# Replacements in an antibody Fv against a CI repressor domain protein

The target is a bacteriophage CI repressor helix-turn-helix domain-containing protein from Bacteroidota.

Target sequence: MIDFFERLDKYMIYKGLNDNKLSKETGISNGLIGKARKRGSLSGQNISKLINTYQDLSADWLFRGEGEMIKVNEKNDNHIEDKDYVIKLQKKTIEALEDKIKRLEKGKK

Starting Fv, numbered sequentially along each chain: VH: QVQLQESGPGLVKPSETLSLTCTVSGFSVSSDDWHWVRQAPGKGLEWLGVIYSGGYIDYNTPFTSRLTISVDTSKNQFSLKLSSVTAADTAVYYCARDDKGGLDHWGQGTLVTVSS VL: EIVLTQSPDFQSVTPKEKVTITCRASQSVSLFFHWYQQKPDQSPKLLIKHVSESVSGIPSRFSGSGSGTDFTLTINSLEAEDAATYYCQQNFGDDNTFGQGTKLEIK

The predicted pose of the binder on its target:
């Protein structure tokens, strides 16, 4: 998925990251992002580490190229009062992204 | 205004340890990424390593066995130790700040001579 | 290891002319690529970051271009104070590397 990694690189430049710093911040194994670029894929576990670390990064933009790279109004203060509620939303988002990745990996068209 | 100042002995004997400190003023050493770079007389720039704002350290591969980078947040300093030096380690040593890519602030540099 | 090779090593230049310096990477560094200027007995100074992004305080006559493996620093209308050594740098791979440098002197 060349477009995914091109978008990831744009986000990394925006944040002042490189592969080494990203690996340190996310816990993704050193060198794995470089291998993933060559292969054109990244595991769902490592995608979860990426998205959970960089919560301002829009998943729809990263995977689909839709919308803005940086989320506007990341939180709605009227709806975010409970740590457990936020965790539940993040888990649902990860599940949806993993399903999208599976579909993208199967369909090259 | 961010300022960086290298300090340490200008003369080191072969086989000993080169030790330098970079004092940072105008900003917290814990807020950015901090690099060591050296330049042998008449030669180009050589990257030695970085300490990231989160405390992680990367060394340039040839130096991994001899180089130690550390930080002292209470003094707002970061340091370099290079063990088992030879004449090949004679260089101007720079500390530098990395703020979102590119080394945008540099110390003035300090010459370290390794002489028998 | 990603090797950066600059061309030329040395160039004697005339004021007011357009000057180009190239840097070639041994493998793609994407946009994680930067240019520095170093005058004699001075610290390096960041000129251009991420291939083409301007840096505050740097004259507009300096510009960068390229992608992947091939990069160019351009000085439009050279001035006498631009006599210096220029270095490219990548921070894409595991180790940061610099090019060997390009020295510009005034004719």
């Amino acid at each position: 998925m060349i477009d995914f990694f091109e978008r990831l690189d744009k986000y990394m430049i925006y944040k002042g990251l490189n592969d080494n710093k990203l690996s340190k911040e996310t816990g993704i194994s050193n060198g794995l992002i470089g291998k993933a670029r060559k292969r054109g894929s990244l595991s769902g576990q490592n995608i979860s580490k990426l998205i959970n670390t960089y919560q301002d990064l829009s998943a729809d933009w990263l995977f689909r190229g839709e919308g803005e790279m940086i989320k506007v109004n990341e939180k709605n203060d009227n709806h975010i009062e409970d740590k457990d509620y936020v965790i539940k939303l993040q888990k649902k988002t990860i599940e949806a992204l993993e399903d999208k990745i599976k579909r993208l990996e199967k369909g090259k068209k | 205004q961010v300022q960086l100042q290298e300090s340490g002995p200008g003369l080191v004997k072969p086989s000993e340890t080169l030790s330098l400190t970079c004092t940072v003023s105008g900003f917290s050493v814990s807020s950015d990424d901090w690099h060591w770079v050296r330049q042998a007389p008449g030669k180009g720039l050589e990257w030695l390593g970085v300490i990231y704002s989160g405390g992680y350290i990367d060394y340039n591969t040839p130096f991994t066995s001899r180089l130690t980078i550390s930080v002292d947040t209470s003094k707002n300093q970061f340091s370099l130790k290079l063990s088992s030096v030879t004449a090949a380690d004679t260089a101007v040593y720079y500390c530098a700040r990395d703020d979102k890519g590119g080394l945008d602030h540099w110390g003035q540099g300090t010459l370290v001579t390794v002489s028998s | 290891e990603i090797v950066l090779t600059q061309s030329p090593d040395f160039q004697s230049v005339t004021p007011k002319e357009k000057v180009t310096i190239t840097c070639r990477a041994s493998q793609s560094v994407s946009l994680f690529f930067h240019w520095y200027q170093q005058k004699p007995d001075q610290s390096p100074k960041l000129l251009i970051k991420h291939v083409s992004e301007s840096v505050s305080g740097i004259p507009s006559r300096f510009s960068g271009s390229g992608s992947g493996t091939d990069f160019t620093l351009t000085i439009n209308s050279l001035e006498a104070e631009d006599a210096a050594t220029y270095y490219c740098q990548q921070n894409f791979g595991d180790d940061n590397t610099f090019g060997q440098g390009t020295k510009l002197e005034i004719k």

However plausible they look, all the structures and binding effects here are computed predictions rather than measurements.

## Light-chain S30R

Light-chain S30, in CDR-L1, hydrogen-bonds to target D9. Replacing it with arginine is strongly favored by the calculation, and this design becomes the running best. R30 forms a salt bridge with D9 and rests against both D9 and target R37. The new charge pair probably outweighs the cost of bringing two arginines close together.

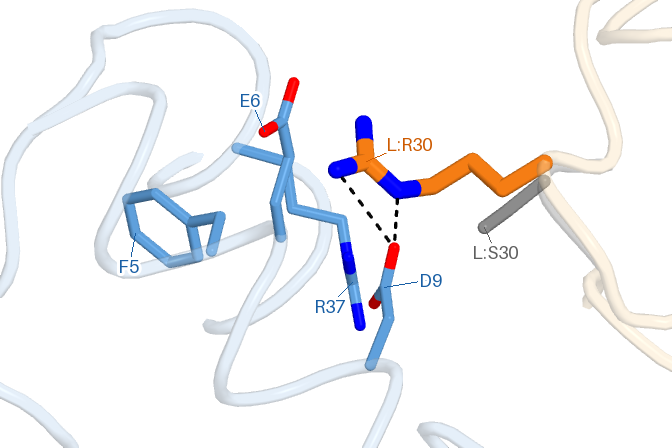
Light-chain S30R, with the old side chain gray, the new one orange, and target F5, E6, D9 and R37 blue. Dashes in these pictures mark polar contacts in a single prediction; the discussion ignores those that don't recur across predictions.

## Light-chain F92Y

In CDR-L3, light-chain F92 lies against target R37, and tyrosine adds a hydroxyl to its ring. The calculation is essentially indifferent, so F92 stays. Y92 hydrogen-bonds to R37, but that bond may only repay the cost of displacing water.

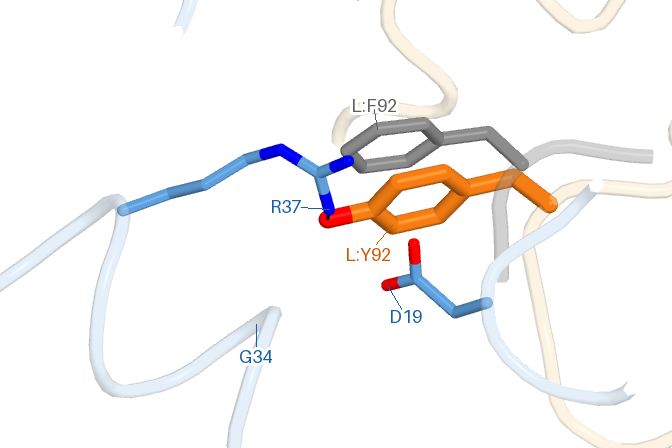
Light-chain F92Y beside target D19, G34 and R37.

## Light-chain N91E

Glutamate replaces light-chain N91, a CDR-L3 residue with a backbone hydrogen bond to target N18. This is expected to hurt and is not kept. The backbone bond survives, and light-chain D94 gains a hydrogen bond to target N30, so the contacts do not explain the loss.

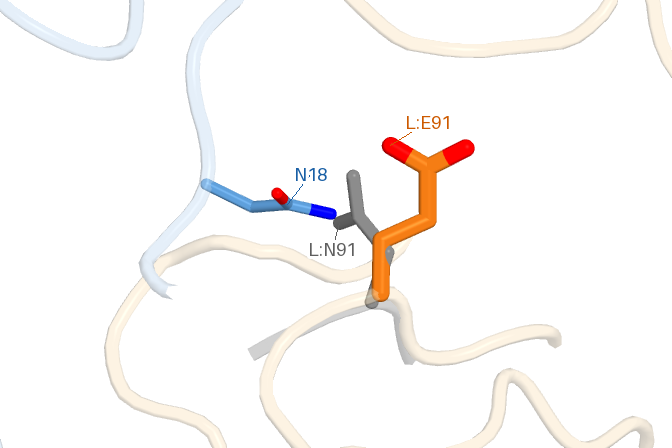
Light-chain N91E with target N18.

## Light-chain N91D

Aspartate keeps the shape of light-chain N91, the partner of target N18, while adding a negative charge. The calculation strongly disfavors it, and N91 remains. The Fv can no longer be placed reliably on the target. Since both acids lose, I suspect this position tolerates negative charge poorly.

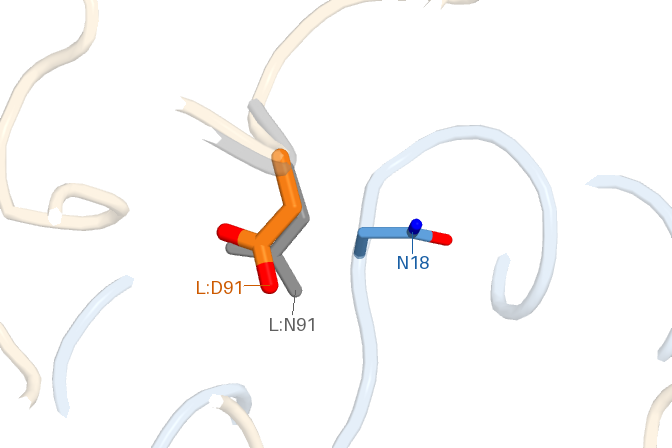
Light-chain N91D with target N18.

## Light-chain F32W

Light-chain F32, in CDR-L1, sits against target D9, M12 and I13. Enlarging it to tryptophan is expected to help, and F32W joins S30R in the running best. W32 keeps those contacts, reaches target N18 and hydrogen-bonds to the backbone of target L17. The indole offers a broader face and an NH donor, and both probably contribute.

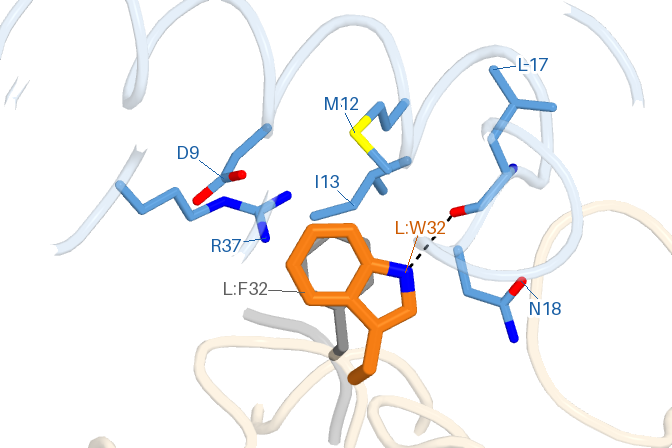
Light-chain F32W among target D9, M12, I13, L17, N18 and R37.

## Heavy-chain G101H

Histidine goes into CDR-H3 in place of heavy-chain G101, which has no consistent contact with the target. This design is heavily disfavored by the calculation and is dropped. No dependable binding mode emerges, leaving no contacts to interpret. The loop may need glycine's small size or backbone freedom.

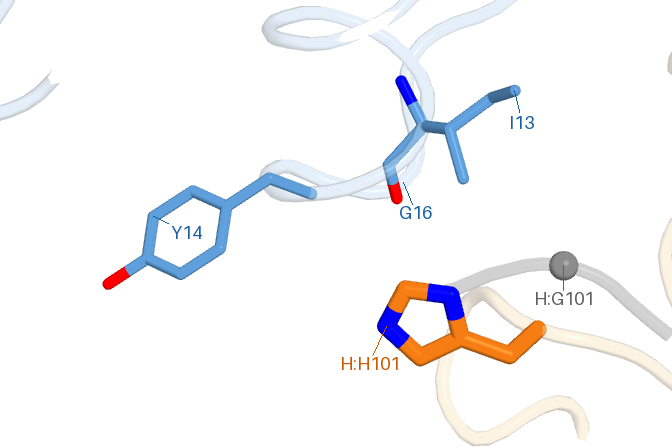
Heavy-chain G101H near target I13, Y14 and G16.

## Light-chain G93P

Light-chain G93, in CDR-L3, only grazes target N20. Proline here is expected to hurt badly, so the glycine stays. P93 meets target D19, heavy-chain Y52 gains a hydrogen bond to N20, and light-chain F92 regains contact with target R37. These additions do not account for the result; perhaps proline strains the loop.

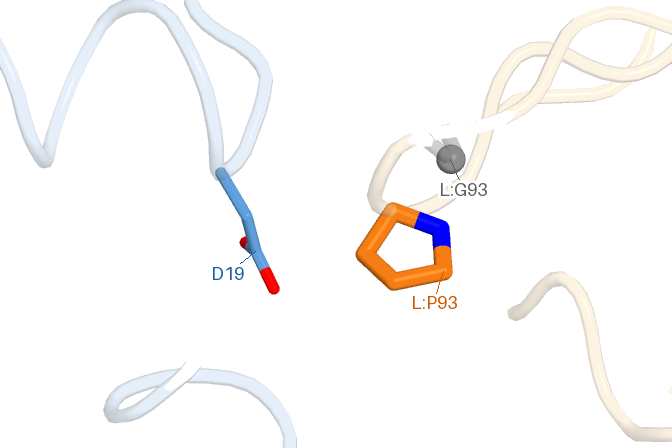
Light-chain G93P beside target D19.

## Heavy-chain Y52Q

Glutamine replaces heavy-chain Y52, a CDR-H2 residue that leans on target K21. The calculation disfavors this by a wide margin, and Y52 is retained. The Fv sits differently on the target, with Q52 just brushing target N30. A flat ring against the lysine probably helps set the binder's orientation.

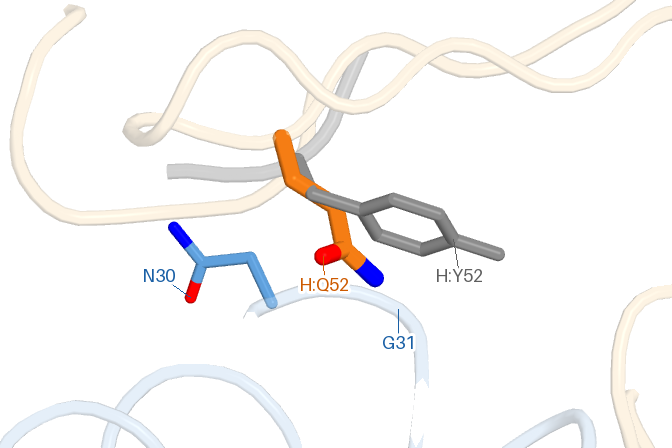
Heavy-chain Y52Q near target N30 and G31, with the old binder superposed on the new pose.

## Light-chain W32A

Alanine removes the indole of light-chain W32, which contacts target D9, M12, I13 and N18 and bonds to the L17 backbone. The replacement is expected to hurt severely, and the running best keeps its tryptophan. The modelled complex loses any well-defined arrangement, suggesting that a large ring here anchors the interface.

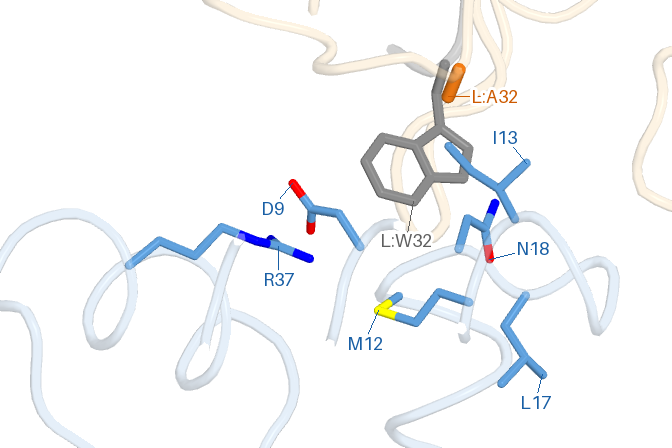
Light-chain W32A superposed on the earlier design's pose, with target D9, M12, I13, L17, N18 and R37.

## Heavy-chain I57P

Heavy-chain I57, in CDR-H2, makes only glancing contact with target K24. Proline is expected neither to help nor to hurt appreciably, and is not carried forward. P57 makes a backbone hydrogen bond to K24, while heavy-chain K100 picks up target K15. The loop seems to accommodate proline, but the extra contacts bring no evident benefit.

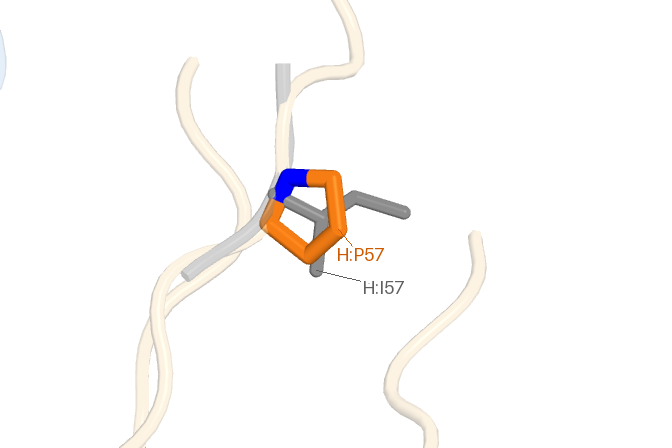
Heavy-chain I57P, with no target residue near enough to draw.

## Light-chain D94Y

Light-chain D94, in CDR-L3, holds target N20 through a backbone hydrogen bond. Tyrosine in its place is favored by the calculation and enters the running best alongside S30R and F32W. Y94 preserves the bond and also lies against N20. The gain could come from adding a ring, removing a negative charge, or both.

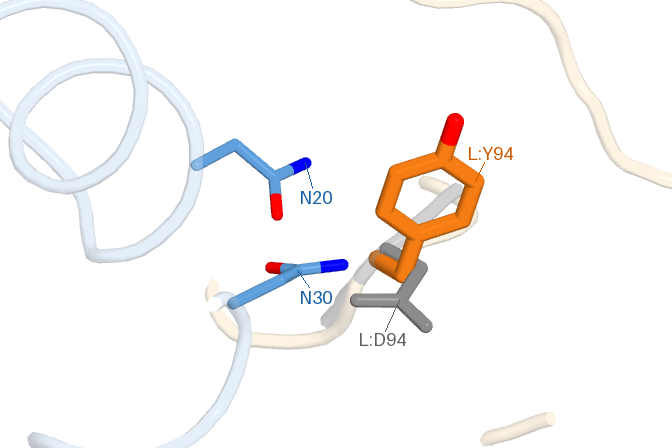
Light-chain D94Y with target N20 and N30.

## Light-chain R30L

Leucine takes the place of light-chain R30, which pairs with target D9 and presses against the like-charged target R37. The calculation sharply disfavors the exchange, so arginine stays. L30 still touches R37, but the salt bridge is gone, and heavy-chain Y56 loses contact with target E25. Pairing with D9 apparently matters more than relieving repulsion from R37.

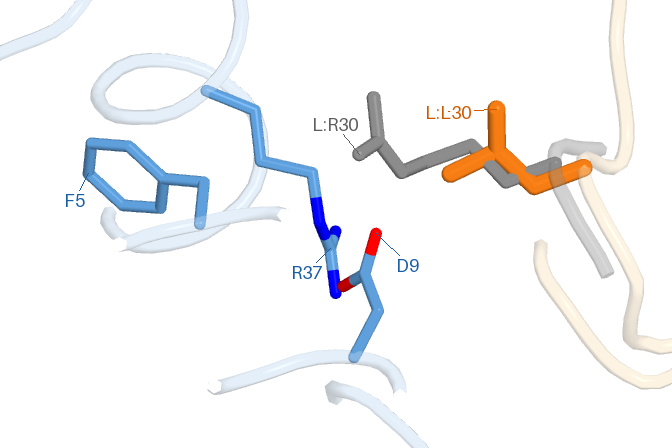
Light-chain R30L beside target F5, D9 and R37.

## Heavy-chain K100F

In the running best, heavy-chain K100 of CDR-H3 lies along target K15 and G16. Changing it to phenylalanine is expected to hurt greatly, and the design is set aside. The Fv's placement becomes uncertain, so the cause is unclear. A rigid ring may not fit where flexible lysine passes the end of the target helix.

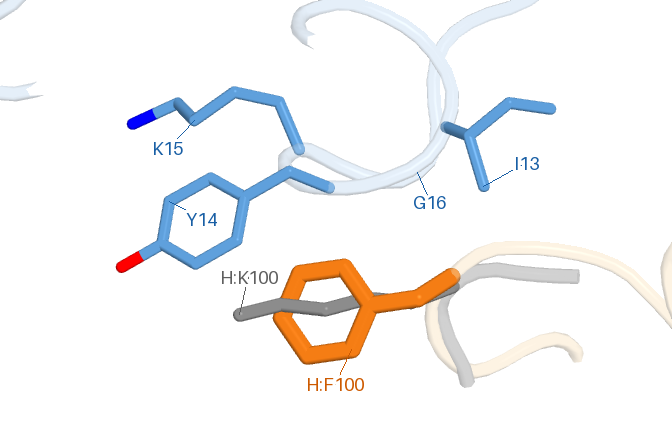
Heavy-chain K100F superposed on the earlier design's pose, with target I13, Y14, K15 and G16.

## Light-chain Y94H

Histidine puts a smaller, more polar ring in place of light-chain Y94, which rests on target N20 and makes a backbone hydrogen bond to it. The two designs come out about level in the calculation, and Y94 stays. H94 keeps the bond without the packing, suggesting that this packing contributes little.

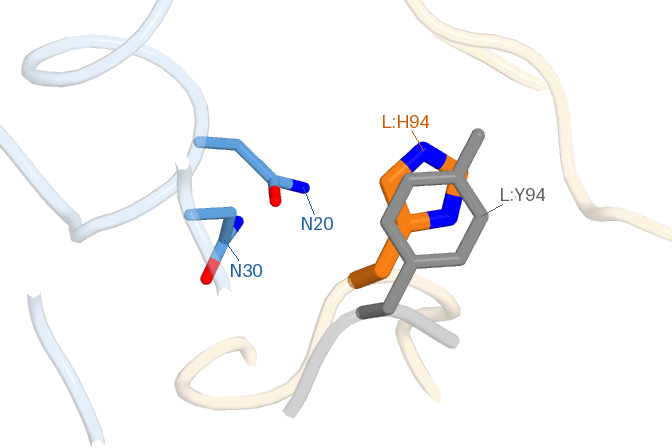
Light-chain Y94H with target N20 and N30.

## Light-chain Y94F

Phenylalanine removes just the hydroxyl from light-chain Y94, the residue lying against target N20. The expected effect is neutral, leaving the running best unchanged. F94 also retains only the backbone bond. With all three rings performing alike, the advantage over aspartate likely reflects losing the charge or having a ring of some kind; these designs cannot separate the two.

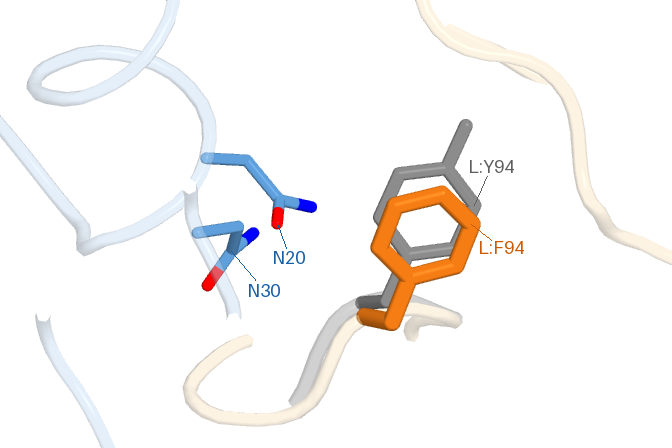
Light-chain Y94F near target N20 and N30, with the old binder superposed on the new pose.

## Light-chain S30R/F32W/D94Y

The best design overall carries light-chain S30R/F32W/D94Y with an unchanged heavy chain. The calculation strongly favors it over the start and models its interface with confidence.

Final sequence: VH: QVQLQESGPGLVKPSETLSLTCTVSGFSVSSDDWHWVRQAPGKGLEWLGVIYSGGYIDYNTPFTSRLTISVDTSKNQFSLKLSSVTAADTAVYYCARDDKGGLDHWGQGTLVTVSS VL: EIVLTQSPDFQSVTPKEKVTITCRASQSVRLWFHWYQQKPDQSPKLLIKHVSESVSGIPSRFSGSGSGTDFTLTINSLEAEDAATYYCQQNFGYDNTFGQGTKLEIK

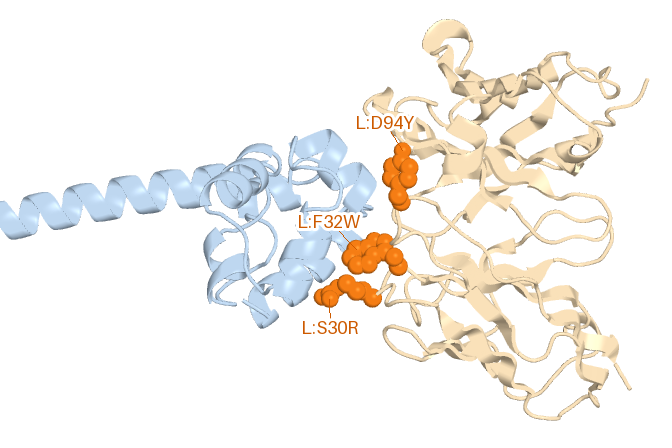
The whole complex, with the target pale blue, the binder pale orange and the light-chain S30R/F32W/D94Y side chains as orange spheres.

## What the predictions favor against this target

On the light chain, the predictions favor arginine at 30 to pair with target D9, and a large aromatic at 32, preferably tryptophan, to cover target M12 and I13 and bond to the L17 backbone. Light-chain N91 and residue 94 make backbone hydrogen bonds to target N18 and N20, respectively, with tyrosine, histidine and phenylalanine serving about equally at 94. Light-chain L31 and H50 also contact target I13, though neither is varied.

On the heavy chain, they favor keeping the ring of Y52 against target K21 and the flexible K100 along target K15 and G16. Heavy-chain D33 and D58 form salt bridges with target K21 and K24, and heavy-chain Y56 covers target K24 and E25, but their importance is untested.

The calculations argue against acids at light-chain 91 and aspartate at 94, against giving up the charge at light-chain 30 or the ring at 32, and against phenylalanine at heavy-chain 100. Light-chain G93 and heavy-chain G101 also deserve caution: they make little or no target contact, yet the one replacement tried at each is expected to hurt badly.